Engineer: The target is the flagellar secretion chaperone FliS, from Gammaproteobacteria: MYQSGASQYQKVNVTSEVLDADPHRLIQLLMEAALTRMAQAKGAIQRKDMQEKASLLGRVNEIIQTLKSSLDHTQGGELAGNLDRLYDYMIRRILEASGQNSTDMIDEVMGLMLEVKTGWDGIRQEYLESVHGTRPETDESASGRLSSSVSA

The starting nanobody, numbered sequentially along its chain, is: QVQLVESGGGLVQAGGSLRLSCAASGRISVSYAMGWFRQAPGKEREFVAAIALVDDRTYYADSVKGRFTISRDNAKNTVYLQMNSLKPEDTAVYYCAAISLLVRNVRTAPPAYWGQGTQVTVSS

Predicted starting complex, target first:
Amino acid sequence: MYQSGASQYQKVNVTSEVLDADPHRLIQLLMEAALTRMAQAKGAIQRKDMQEKASLLGRVNEIIQTLKSSLDHTQGGELAGNLDRLYDYMIRRILEASGQNSTDMIDEVMGLMLEVKTGWDGIRQEYLESVHGTRPETDESASGRLSSSVSA
Amino acid sequence: QVQLVESGGGLVQAGGSLRLSCAASGRISVSYAMGWFRQAPGKEREFVAAIALVDDRTYYADSVKGRFTISRDNAKNTVYLQMNSLKPEDTAVYYCAAISLLVRNVRTAPPAYWGQGTQVTVSS
Repeated sequence: MYQSGASQYQKVNVTSEVLDADPHRLIQLLMEAALTRMAQAKGAIQRKDMQEKASLLGRVNEIIQTLKSSLDHTQGGELAGNLDRLYDYMIRRILEASGQNSTDMIDEVMGLMLEVKTGWDGIRQEYLESVHGTRPETDESASGRLSSSVSA
Repeated sequence: QVQLVESGGGLVQAGGSLRLSCAASGRISVSYAMGWFRQAPGKEREFVAAIALVDDRTYYADSVKGRFTISRDNAKNTVYLQMNSLKPEDTAVYYCAAISLLVRNVRTAPPAYWGQGTQVTVSS
């Protein structure tokens, strides 16, 4: 089924300064931002910049919380539930990583985020097709009524 | 790379019990469940049971629910399948497997990793 991956997320709340991204792209941007900040936090730990580390990892957890709160459990089924539990683990692990200054724990969470992102990126084409439709207009203009129906 | 090694198979009379073990070499992401599939002669592999590494949530095939119990020992990186009230139809090669939680249905998704399998034979 083309629609399974996109249905586990509700519409992303765009109260921030996000520019013109579609709902699928907004989730991609959040995942990318979290990954970037985790990479920067590893650098901060290596330089012993604990103020920058705390700031970066705090932002990572805000992003993960946004991803978690954006899940649509009604449409996303078992996958949304599994993602919810995985996001909870990631938030706890980032807190542990910050308290222990552990780049290994950050690497673990980066790996988990990459696993989720790979799945999300893989449905982009399916998402674009669902938004833009696929039926040519020339056949419809010739005559009469078409009924649209969705079959599961 | 992860290798899964099963043990504990064998011959047992109907109504008996066996305990299968699966040891993983190397680290498995908590985004996975570890579990078991089985394949009887001439049949396709079918899901048996799995346990999520992130929080120990369990999954069972209807045919084994109430008779089989999956558990794990995180310290030993090992998953166990306790098989009680065995029936001749439980005869199969049992494969340890790692299944991504990032799928629609853990019971039907193809696993990412497989073991070599261990034979379980239930005689009448």

Analyst: All structures and binding outcomes here are computed by a model, not measured.

Engineer: What does R104->Q do in the binder's CDR3?

Analyst: R104 only grazes target E78 and L79. The substitution is predicted to be tolerated, with no real change, and is not kept. Glutamine also just skims the surface, so the arginine's charge probably contributes little.

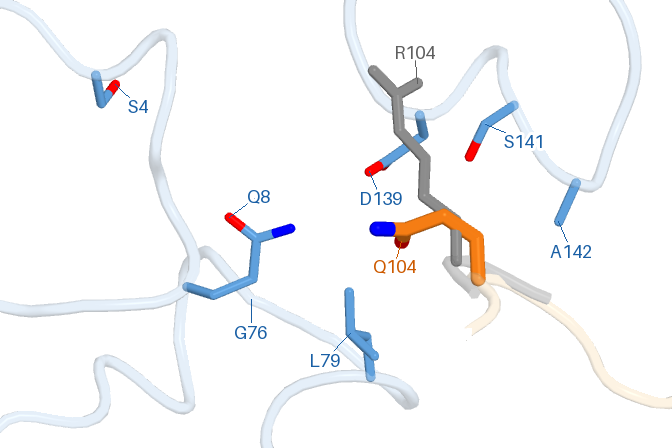
R104->Q near target G76, L79, D139 and S141, with the old side chain gray, the new one orange and target residues blue. Throughout, dashed lines are the polar contacts of just the one model drawn; the text follows the consensus of the predictions, so the two can differ.

Engineer: And L102->E + V103->I, also in CDR3?

Analyst: L102 rests against target L83, E115 and V116, while V103 brushes L79. This design is predicted to bind far worse, and has no reliable placement on the target. A carboxylate among greasy residues and beside E115 is a plausible cause, though the pair doesn't isolate it.

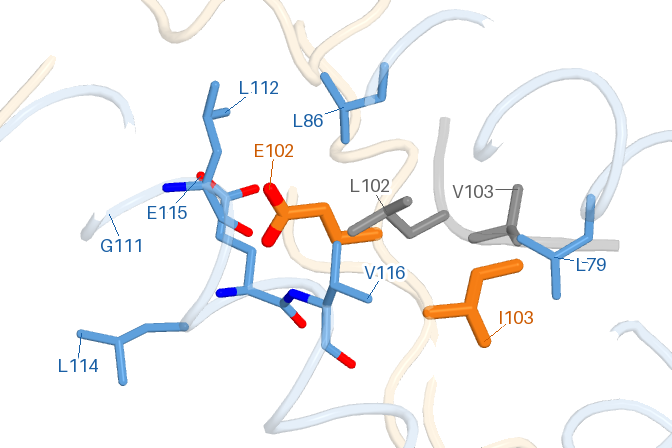
L102->E + V103->I, overlaid on the earlier pose, near target L79, L86, E115 and V116.

Engineer: What about R27->H + D55->E?

Analyst: R27 in CDR1 has no consistent partner, and D55 in CDR2 lies against target R85, forming a salt bridge. Together the substitutions are predicted to be damaging. H27 finds no partner either and E55 keeps the bridge, but the binder shifts. The longer acid may nudge it, although either substitution could be responsible.

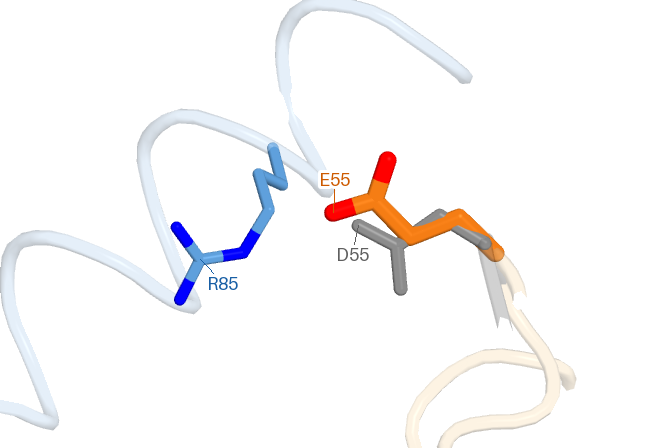
D55->E beside target R85.

Engineer: How does S31->K + V106->A fare?

Analyst: S31 in CDR1 hydrogen-bonds to target E115, and the backbone of V106 in CDR3 to target E78. The design is predicted to bind much worse, with no dependable pose. Lysine could complement E115 in charge but may be too long for the serine's place, and alanine might loosen CDR3.

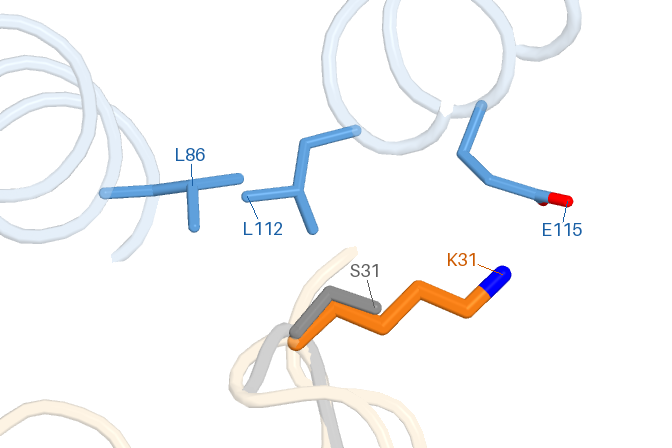
S31->K near target L86, L112 and E115.

Engineer: What happens with R57->K + Y59->S in CDR2?

Analyst: R57 lies against target R85 despite their like charges, and Y59 hydrogen-bonds to target N82. The pair is predicted to bind worse. K57 retains the charge conflict, S59 makes no lasting contact, and the binder moves, losing its R107 salt bridge to target E78. Serine is probably too short to replace tyrosine.

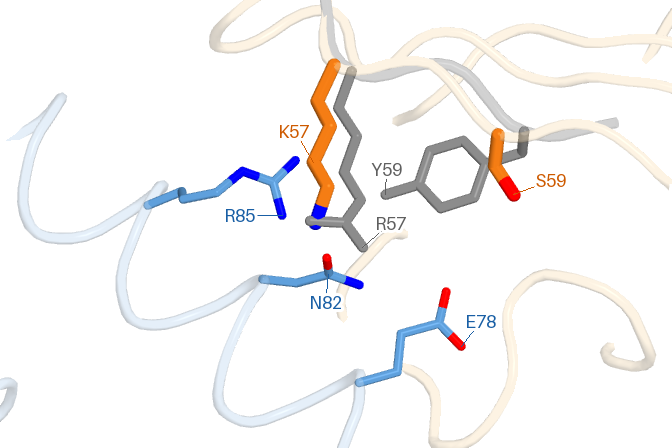
R57->K + Y59->S with target E78, N82 and R85.

Engineer: And L101->Y in CDR3?

Analyst: L101 sits against target N82 and hydrogen-bonds to it through the backbone. Tyrosine is predicted to be damaging. It preserves both interactions, but neighboring L102 leaves target E115 and V116 and picks up L86. The bulkier ring seems to displace that leucine.

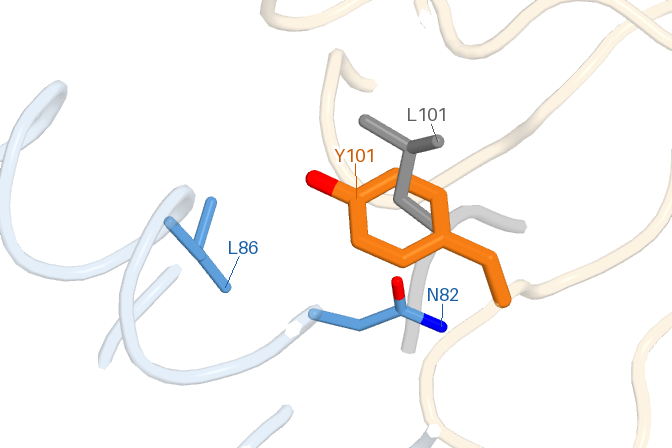
L101->Y beside target N82 and L86.

Engineer: What does L102->E do alone?

Analyst: It replaces the leucine touching target L83, E115 and V116, and is predicted to bind far worse. No trustworthy pose emerges, so this substitution is damaging enough without V103->I. Burying a charge next to another acid likely costs too much.

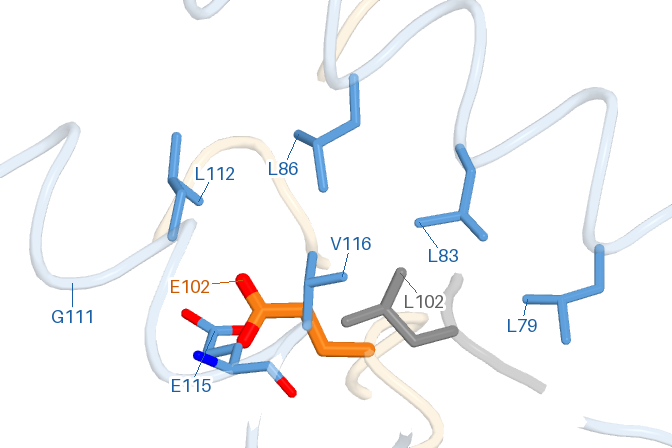
L102->E, overlaid on the earlier pose, among target L83, L86, E115 and V116.

Engineer: What about S29->G + L101->K?

Analyst: S29 in CDR1 hydrogen-bonds to target E115, and L101 contacts target N82. The combination is predicted to be severely damaging, leaving the binder's position uncertain. Glycine removes a hydroxyl and lysine adds a charge, and either might matter.

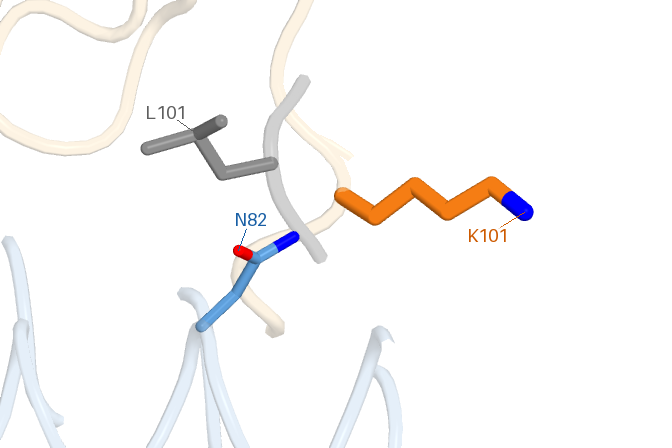
L101->K, overlaid on the earlier pose, beside target N82.

Engineer: And L101->K by itself?

Analyst: Only the leucine against target N82 changes, and the design is predicted to bind far worse, again without a settled pose. The earlier loss therefore needs no help from S29->G, whose own effect remains unknown. Considering the tyrosine too, this spot seems to suit a medium-sized, uncharged side chain.

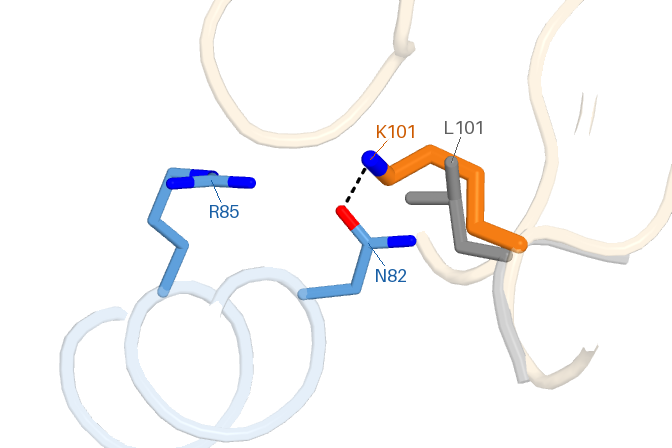
L101->K near target N82 and R85.

Engineer: How about Y59->K + R104->N?

Analyst: Y59 supplies a hydrogen bond to target N82, while R104 skims target E78 and L79. The pair is predicted to bind much worse. N104 stays peripheral, but K59 forms a salt bridge with E78. The binder shifts, R107 loses its own bridge to E78, and D55 no longer lies snugly against target R85. Lysine may compete with R107, so a new salt bridge need not be a gain.

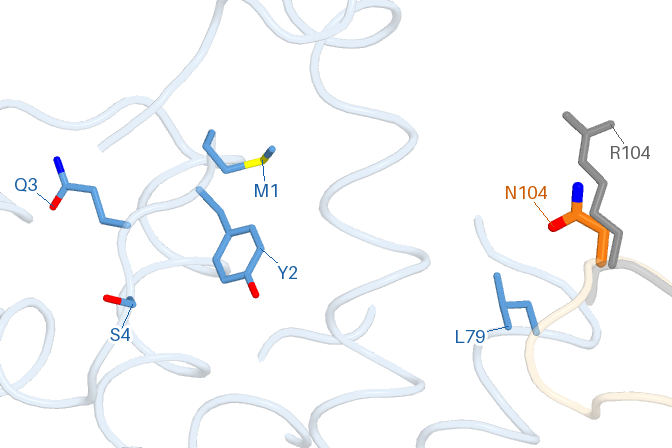
R104->N near target M1, Y2, Q3, S4 and L79.

Engineer: What comes of R57->L + R104->D?

Analyst: R57 holds its positive charge close to target R85, and R104 has only glancing contact with target E78 and L79. This pair is predicted to be advantageous and becomes the working design. L57 still lies against R85, without the repulsion, while D55 gives up its close packing there but keeps the salt bridge. D104 also brushes the target stretch from A142 to R145. Relief near R85 and an acid near R145 could both help, and their shares can't be separated.

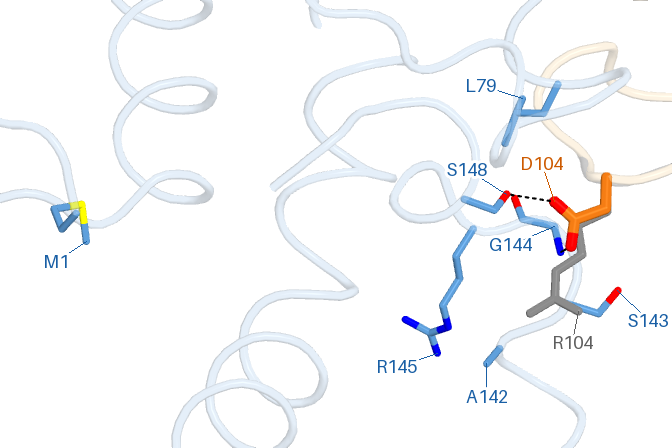
R104->D near target L79, G144, R145 and S148.

Engineer: On that working design, what does V54->I + V103->S do?

Analyst: V54 in CDR2 nestles against target L86 and Y89, and V103 lightly touches target L79. The design is predicted to bind worse. I54 extends its contacts to target R85, and S103 still grazes L79. The contacts don't explain the loss, though crowding at 54 or reduced hydrophobicity at 103 is possible.

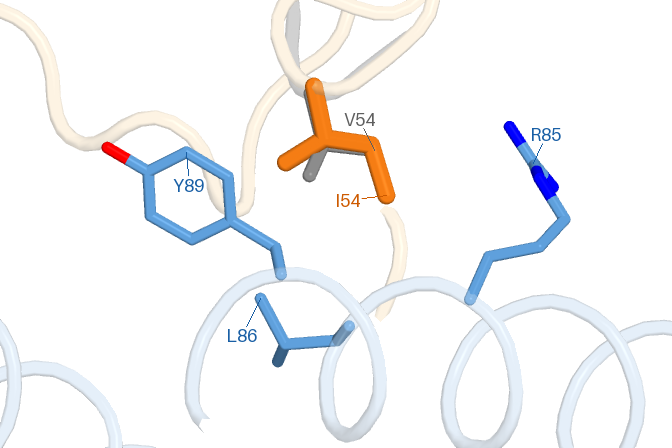
V54->I with target R85, L86 and Y89.

Engineer: And S31->T + D55->T?

Analyst: S31 hydrogen-bonds to target E115, and D55 pairs with target R85. The substitutions are predicted to be heavily damaging, and no convincing pose remains. Threonine at 55 cannot form a salt bridge, while at 31 its extra methyl may crowd the site. Neither is isolated.

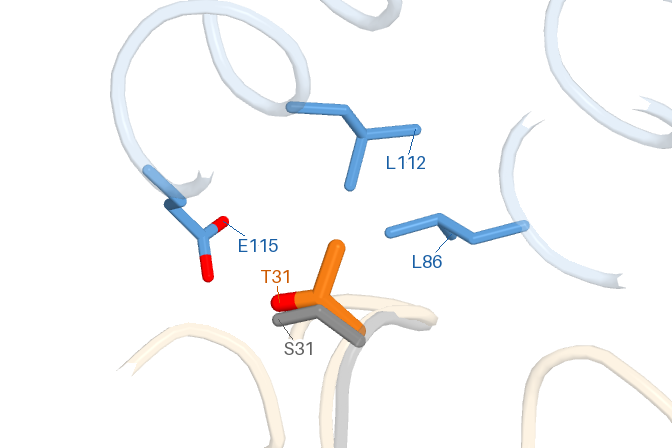
S31->T, overlaid on the earlier pose, near target L86, L112 and E115.

Engineer: What about D56->S in CDR2?

Analyst: D56 has no stable contact with the target. With serine the binder is predicted to bind better, and this becomes the working design. S56 has no regular partner either, so contacts offer no explanation. An effect on loop shape or overall charge is conceivable.

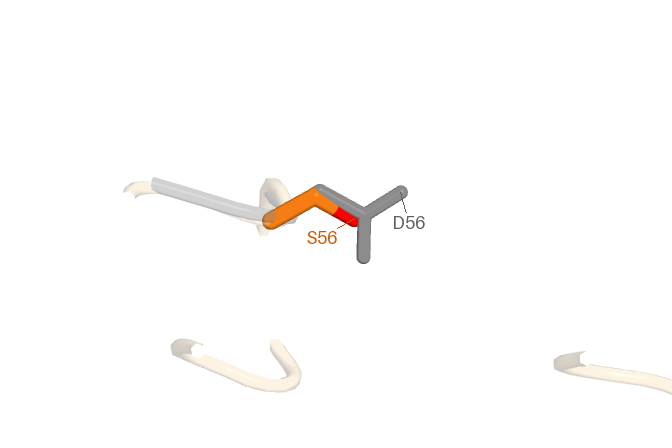
D56->S, with no target residue close enough to be drawn.

Engineer: And L57->F?

Analyst: L57 rests on target R85. Phenylalanine is predicted to be tolerated, binding about equally well, so the working design keeps leucine. F57 stays against R85, D55 regains its packing there, and Y59 adds contact with target E78 and a hydrogen bond to R85. These extras bring no clear gain, suggesting either nonpolar residue serves.

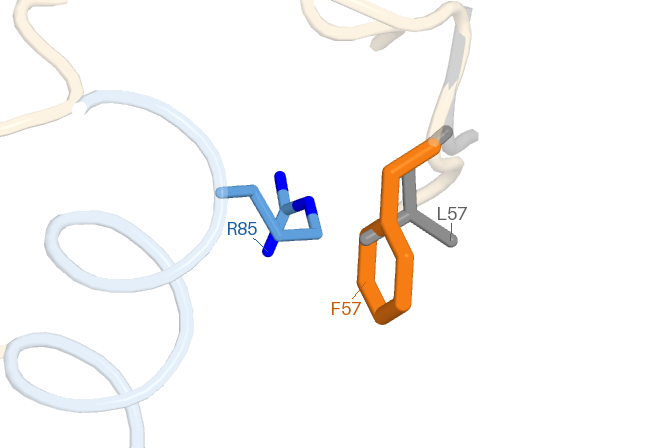
L57->F beside target R85.

Engineer: Which design comes out best overall?

Analyst: The one carrying D56->S + R57->L + R104->D, which is predicted to bind far better than the start, with a confidently modelled interface. Its sequence is: QVQLVESGGGLVQAGGSLRLSCAASGRISVSYAMGWFRQAPGKEREFVAAIALVDSLTYYADSVKGRFTISRDNAKNTVYLQMNSLKPEDTAVYYCAAISLLVDNVRTAPPAYWGQGTQVTVSS

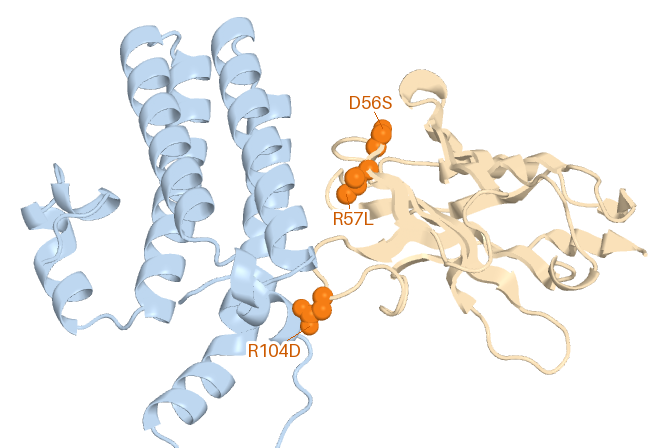
The whole final complex, target pale blue and binder pale orange, with side chains that differ from the start as orange spheres.

Engineer: What does this target want from a binder?

Analyst: The predictions favor nonpolar side chains against its helices: binder L102 on target L83, E115 and V116, L101 on N82, V54 on L86 and Y89, and V30 on Y89 and L112. The leucines have the most direct support, since single substitutions at each are predicted to be damaging.

Polar partners complete the modelled interface. Binder S29 and S31 hydrogen-bond to target E115, Y59 to N82, and the V106 backbone to E78, while D55 pairs with R85 and R107 with E78. In the final model, binder R27 also pairs with target E108, V103 and D104 lie against R145, and D104 hydrogen-bonds to S148.

The predictions also favor serine at binder position 56 and, as a pair, a nonpolar residue at 57 with aspartate at 104. They argue against glutamate at 102 and lysine or a bulky ring at 101. Less certainly, because the evidence comes from paired substitutions, they discourage replacing S31, D55 or Y59, or leaving a positive charge beside target R85.